Mutating a nanobody against ribosomal silencing factor RsfS

The starting design is a 119-residue nanobody (VHH) modelled against ribosomal silencing factor RsfS from Chloroflexota. Every structure and binding effect described here is computed, and none is measured in a laboratory.

Target sequence: MNKLENSNSLDLSRRIVDIASDQKADDILLLDVRSQIYYTDFLVFFSMDTDRQINAVVRDIESQLKANGNTLYTKEGLAENGWVVMDFFDVIVHIFKPEVREIYQLEKFFEFGTELVRMI

Starting nanobody: QVQLQESGGGLVQAGGSLRLSCAASGSIDRIRIMGWYRQAPGKLRELVAAILDTGITNYADSVKGRFTISRDNAKNTVYLQMNSLKAEDTAVYYCNALILRDGVLDSYWGQGTQVTVSS

Numbering runs sequentially along each chain and follows no antibody scheme. The nanobody's CDR2 lies against target F109, F110 and F112. CDR1 rests on target W83 and Y104 and forms a salt bridge with target E76. CDR3 runs along target E76, G77, L78, N81 and W83 and hydrogen-bonds to target Y104, while framework Y37 holds target I103.

Each step mutates the nanobody and compares it with the reference, the best design so far, which changes only when a variant beats it.

1. Q: Is a colleague right that N96H, in CDR3, is predicted to bind more poorly than the reference? A: Yes, the prediction is worse. N96 lies against target Y104 and hydrogen-bonds to it. The histidine variant cannot be placed reliably, so it is only an inference that the larger ring fits badly there.

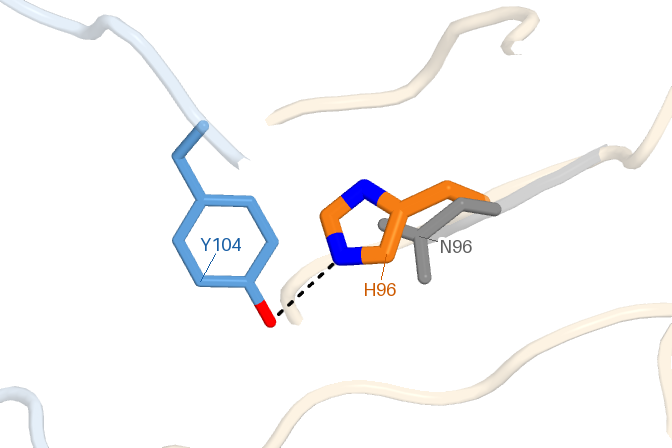
N96H beside target Y104, with the old side chain gray, the new one orange and target residues blue. The close-ups each come from a single predicted structure, whose polar contacts are dashed; the text counts only contacts that most of the models share.

2. Q: Is there any predicted binding benefit from L52T in CDR2 with N96Q in CDR3? A: None, the pair is a large liability. L52 covers target F109 and F110, and N96 bonds to target Y104. Threonine offers less nonpolar surface and glutamine moves the amide outward, but the variant's pose is uncertain and neither mutation can be blamed alone.

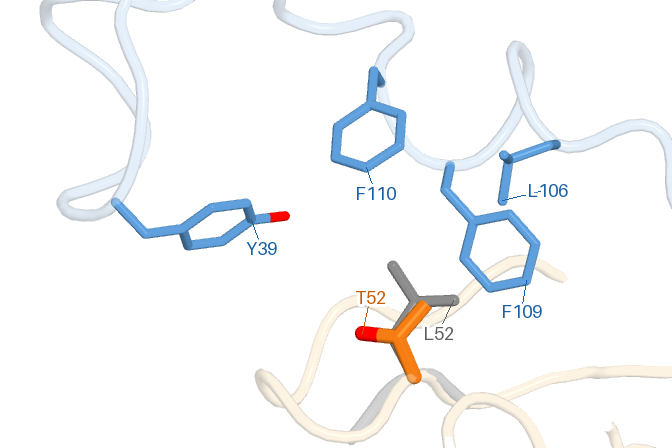
L52T laid onto the earlier design's pose, with target Y39, L106, F109 and F110.

3. Q: Is the interaction likely to be reinforced by R32F in CDR1? A: No, it is likely left about as is. R32 forms a salt bridge with target E76, whereas phenylalanine leans on target W83 and H94. Ring contact may make up for the lost charge pair. The reference keeps arginine.

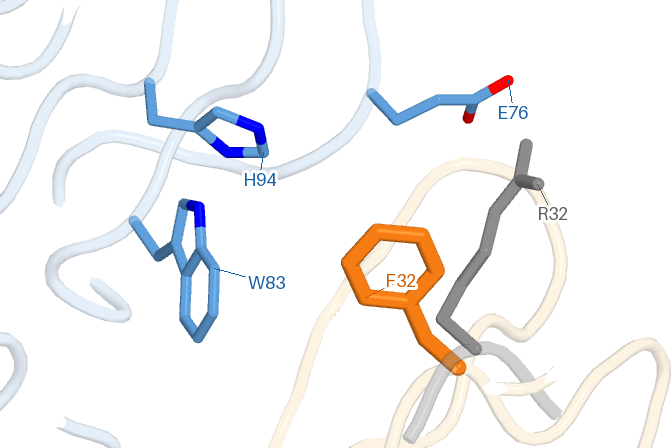
R32F with target E76, W83 and H94.

4. Q: Does predicted binding get worse or better with I33V in CDR1 and S107L in CDR3? A: Much worse, most likely. I33 touches target W83 and Y104, and S107 hydrogen-bonds to that tyrosine. Valine has less reach and leucine lacks a hydroxyl, so either could matter, but no dependable pose emerges to show what happens.

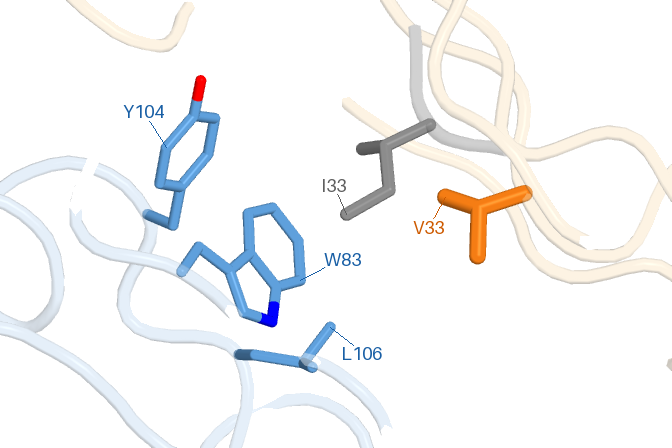
I33V with target W83, Y104 and L106.

5. Q: Is a colleague right that L98V with V104D, both in CDR3, is predicted to bind more poorly than the reference? A: No, it is predicted to bind more strongly and becomes the reference. L98 touches target W83, while V98 meets both W83 and Y104. D104 keeps valine's contact with target L78 and adds a hydrogen bond to target N81. Nanobody G103 gains a backbone hydrogen bond with target G77 and L105 reaches target W83, although N96 lets go of target Y104. The loop seems to settle differently, and this step cannot divide the credit.

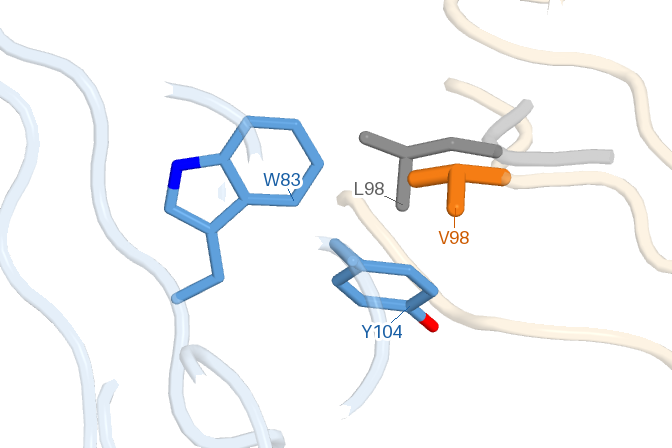
L98V with target W83 and Y104.

6. Q: Is there any predicted binding benefit from L105W in CDR3? A: None, it is a serious liability. L105 nestles against target E76, G77 and W83, and tryptophan retains only W83. The bulky indole probably cannot sit as close to the target's strand and loop.

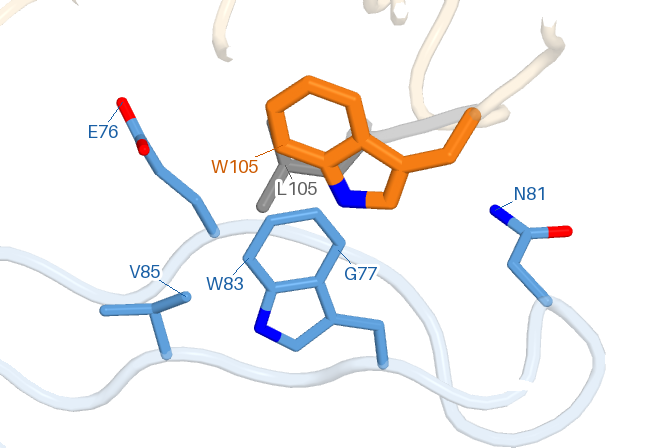
L105W with target E76, G77, N81, W83 and V85.

7. Q: Is the interaction likely to be reinforced by A50L in CDR2? A: No, it is likely to be badly undermined. A50 touches target F109. Leucine reaches target Y104 as well, but nanobody N58 loses target K108. The space probably suits a methyl group, with extra bulk displacing neighbouring contacts.

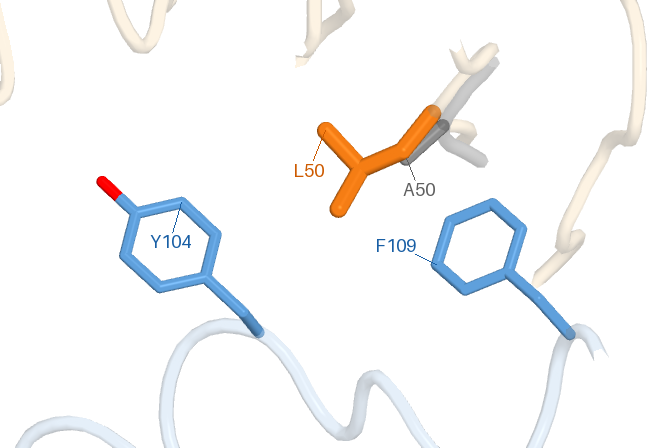
A50L with target Y104 and F109.

8. Q: Does predicted binding get worse or better with L52P in CDR2? A: Far worse, most likely. Leucine covers target F109 and F110, while the proline variant finds no convincing placement. Proline shortens the nonpolar reach and constrains the backbone, either of which could unsettle CDR2.

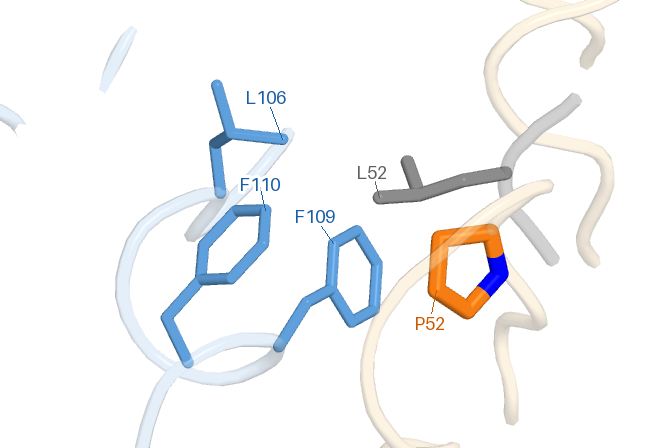
L52P with target L106, F109 and F110.

9. Q: Is a colleague right that T57I, in CDR2, is predicted to bind more poorly than the reference? A: No, predicted binding is comparable, and the reference stands. Threonine and isoleucine both merely graze target F109, so the added nonpolar surface apparently has little to act on.

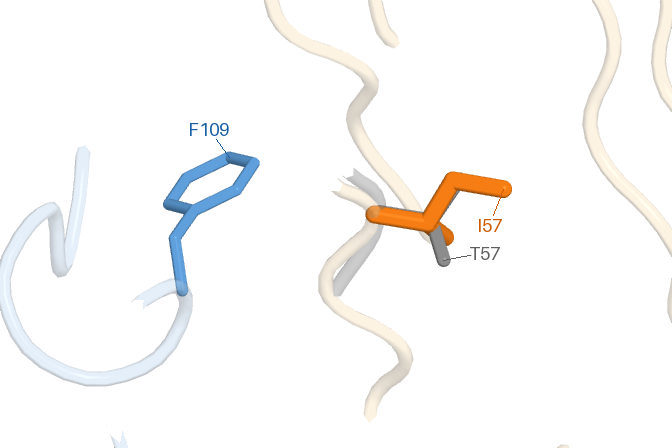
T57I with target F109.

10. Q: Is there any predicted binding benefit from D104T in CDR3? A: None, it is a liability. Both side chains touch target L78, but only aspartate hydrogen-bonds to target N81. Valine also lacks that bond, which suggests that the carboxylate is useful because it can accept a hydrogen bond from the target's amide.

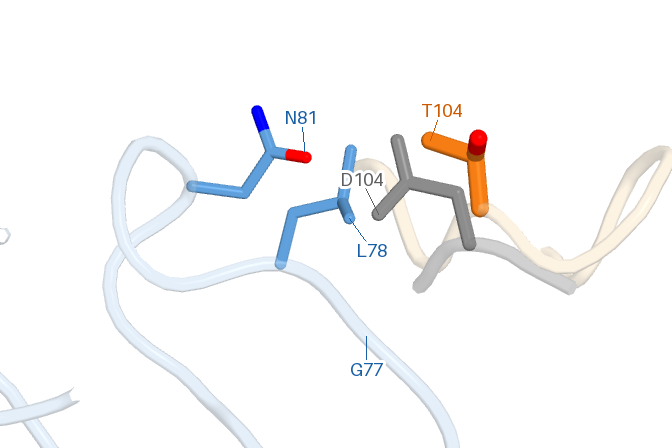
D104T with target G77, L78 and N81.

11. Q: Is the interaction likely to be reinforced by I33L in CDR1? A: Yes, likely reinforced, and this variant is the new reference. I33 by now touches only target W83, whereas leucine lies against target Y104 and F109. The two are the same size, but leucine branches farther from the backbone, which probably lets it fit against both rings.

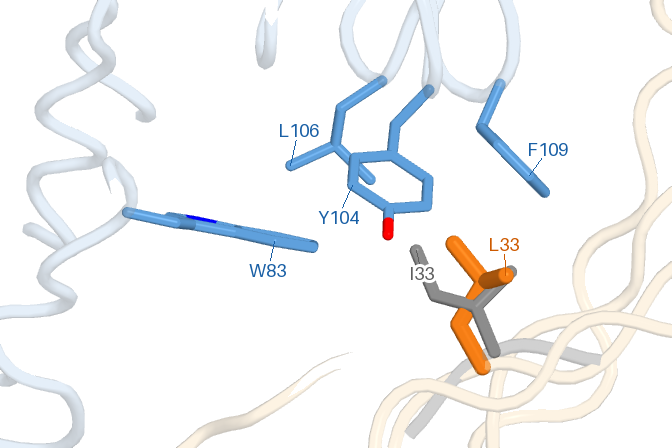
I33L with target W83, Y104, L106 and F109.

12. Q: Does predicted binding get worse or better with L52M in CDR2 and L105Y in CDR3? A: Much worse, most likely. Methionine keeps leucine's contacts with target L106, F109 and F110. Y105 retains target W83 and the backbone bond to N81, adds E76, G77 and V85, and hydrogen-bonds to E76. Other contacts appear too, although nanobody I56 loses target F112. These mostly added contacts do not explain the drop, and neither mutation is isolated.

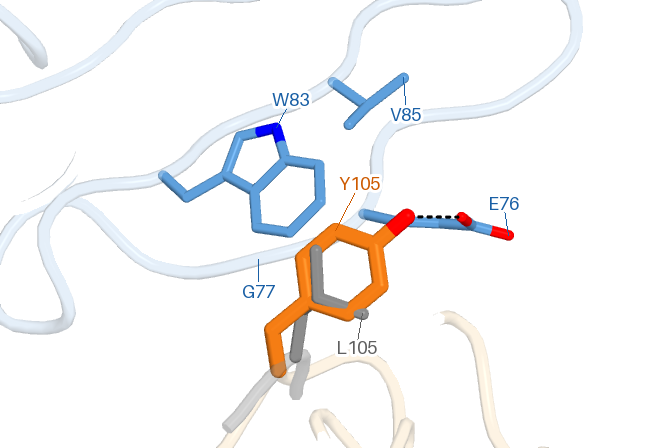
L105Y with target E76, G77, W83 and V85.

13. Q: Is a colleague right that I56W in CDR2 with V98P in CDR3 is predicted to bind more poorly than the reference? A: Yes, and by a wide margin. I56 fits against target F109, F110 and F112, and V98 against target W83 and Y104. The variant has no trustworthy pose. Tryptophan may crowd the phenylalanines, proline may distort CDR3, or both.

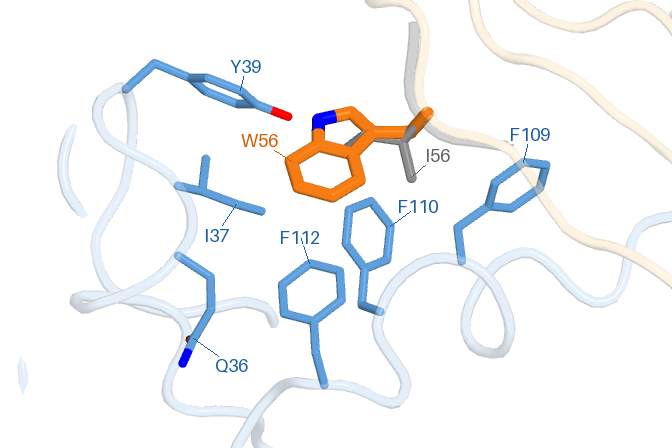
I56W with target I37, Y39, F109, F110 and F112.

14. Q: Is there any predicted binding benefit from L52Q in CDR2 with D106N in CDR3? A: None, the predicted cost is large. Q52 keeps target L106 and F109 but loses F110, and nanobody I56 loses target F112. N106 hydrogen-bonds to target N81, which D106 only brushes, and nanobody R30 gains a salt bridge with target E76. A polar amide among the phenylalanines is a plausible cause, though the pairing leaves this unproven.

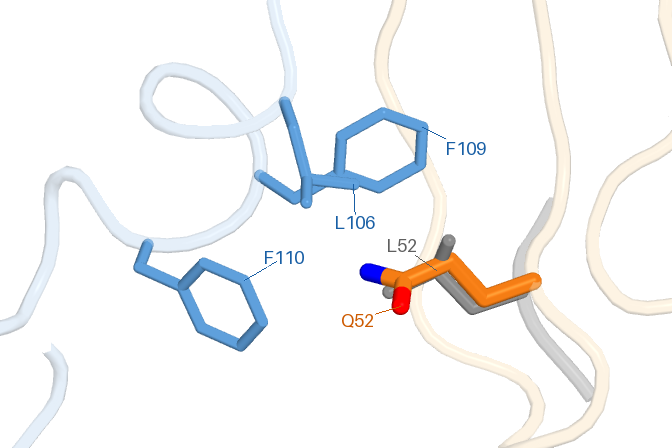
L52Q with target L106, F109 and F110.

15. Q: Is the interaction likely to be reinforced by I56T in CDR2? A: No, likely undermined. Isoleucine spans target F109, F110 and F112, while threonine reaches only F109. The smaller, more polar side chain probably leaves too much of this aromatic patch uncovered.

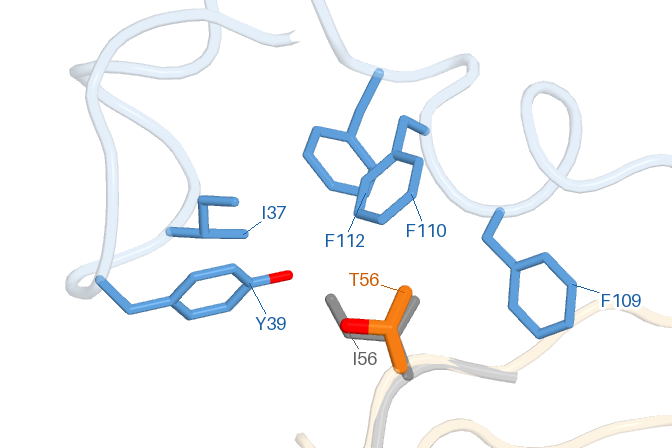
I56T with target I37, Y39, F109, F110 and F112.

16. Q: Does predicted binding get worse or better with I99V in CDR3? A: Better, most likely, and the variant becomes the reference. Neither residue makes lasting contact with the target, so direct contacts do not explain the gain. Nanobody D106 acquires a hydrogen bond to target N81, which hints at an indirect effect on the loop's shape.

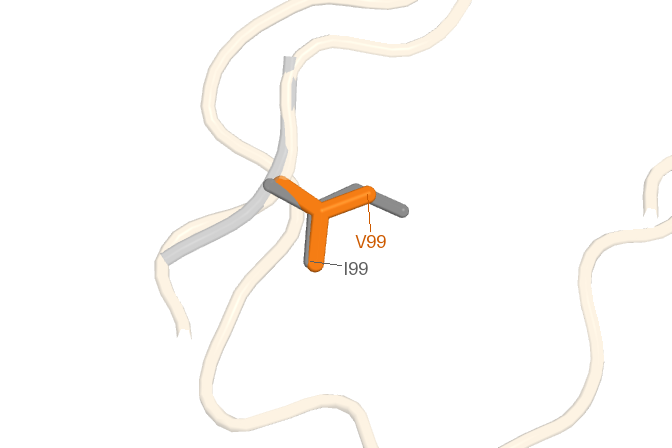
I99V, with no target residue close enough to be drawn.

17. Q: Is a colleague right that N58Y in CDR2 with L105F in CDR3 is predicted to bind more poorly than the reference? A: Yes, far more poorly. Y58 keeps asparagine's contacts with target K108 and F109, and F105 keeps leucine's while adding target V85. However, nanobody L33 shifts from target Y104 and F109 to W83, and D106 loses its bond to target N81. The larger rings may shift the fit, though their separate effects are unknown.

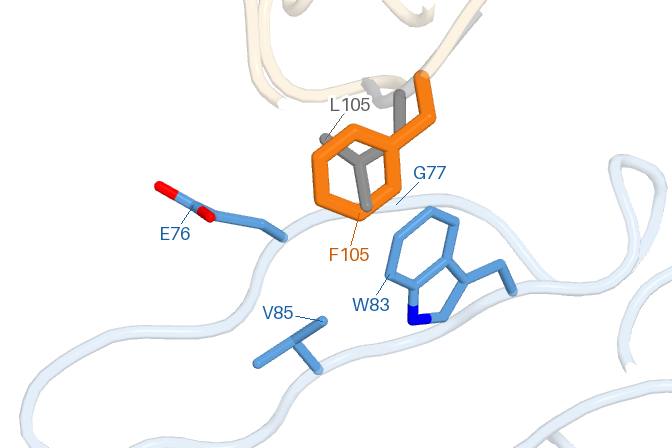
L105F with target E76, G77, W83 and V85.

18. Q: Is there any predicted binding benefit from L33I in CDR1? A: None, it is a major liability. Leucine lies against target Y104 and F109, while the restored isoleucine touches only target W83. This mirrors step 11 and supports the inference that the position of the branch matters here.

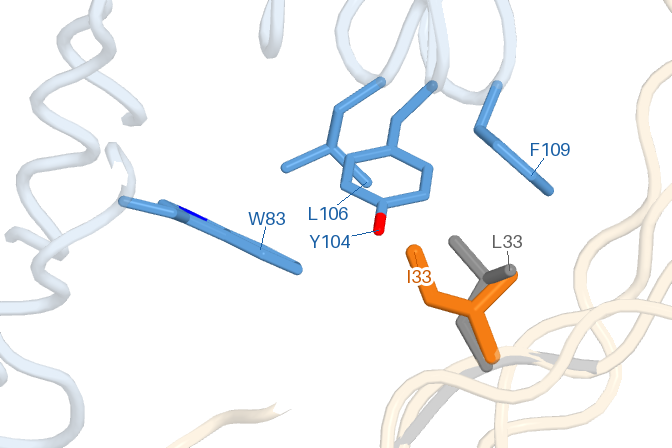
L33I with target W83, Y104, L106 and F109.

The best design is the reference from step 16, carrying I33L, L98V, I99V and V104D. It is predicted to bind far better than the start, and its interface is modelled with confidence.

Final nanobody: QVQLQESGGGLVQAGGSLRLSCAASGSIDRIRLMGWYRQAPGKLRELVAAILDTGITNYADSVKGRFTISRDNAKNTVYLQMNSLKAEDTAVYYCNAVVLRDGDLDSYWGQGTQVTVSS

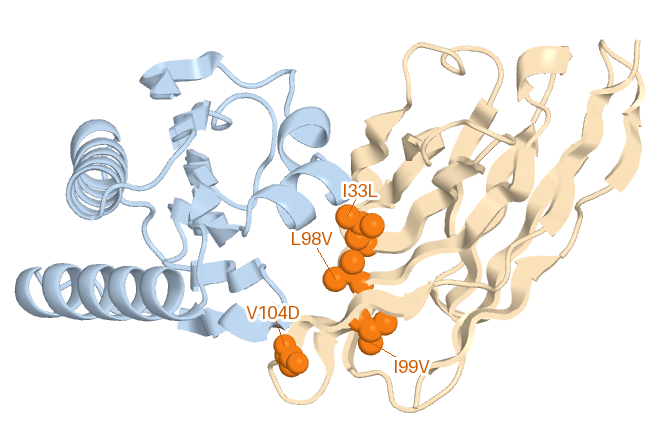
The whole final complex, with the target pale blue, the nanobody pale orange and the side chains that differ from the start as orange spheres.

The predictions favor closely fitting aliphatic side chains against this target's aromatic surface. Nanobody L33 meets target Y104 and F109, L52 and I56 cover the patch around target F109 and F110, and A50 stays small beside them. In CDR3, V98 lies against target W83 and Y104, and L105 against target E76, G77 and W83.

The favored polar contacts are from nanobody D104 and D106 to target N81, from S107 to target Y104, and through the backbone around target G77. Valine is preferred to isoleucine at nanobody position 99, apparently indirectly, while positions 32 and 57 tolerate the substitutions tried.

The predictions argue against isoleucine at nanobody position 33, leucine at 50, proline at 52, and threonine at 56 or 104. Every variant that replaces L52 or puts an aromatic ring at 105 also fares far worse, although most carry a second mutation. On this surface, a larger side chain that adds contacts often comes with a poorer prediction.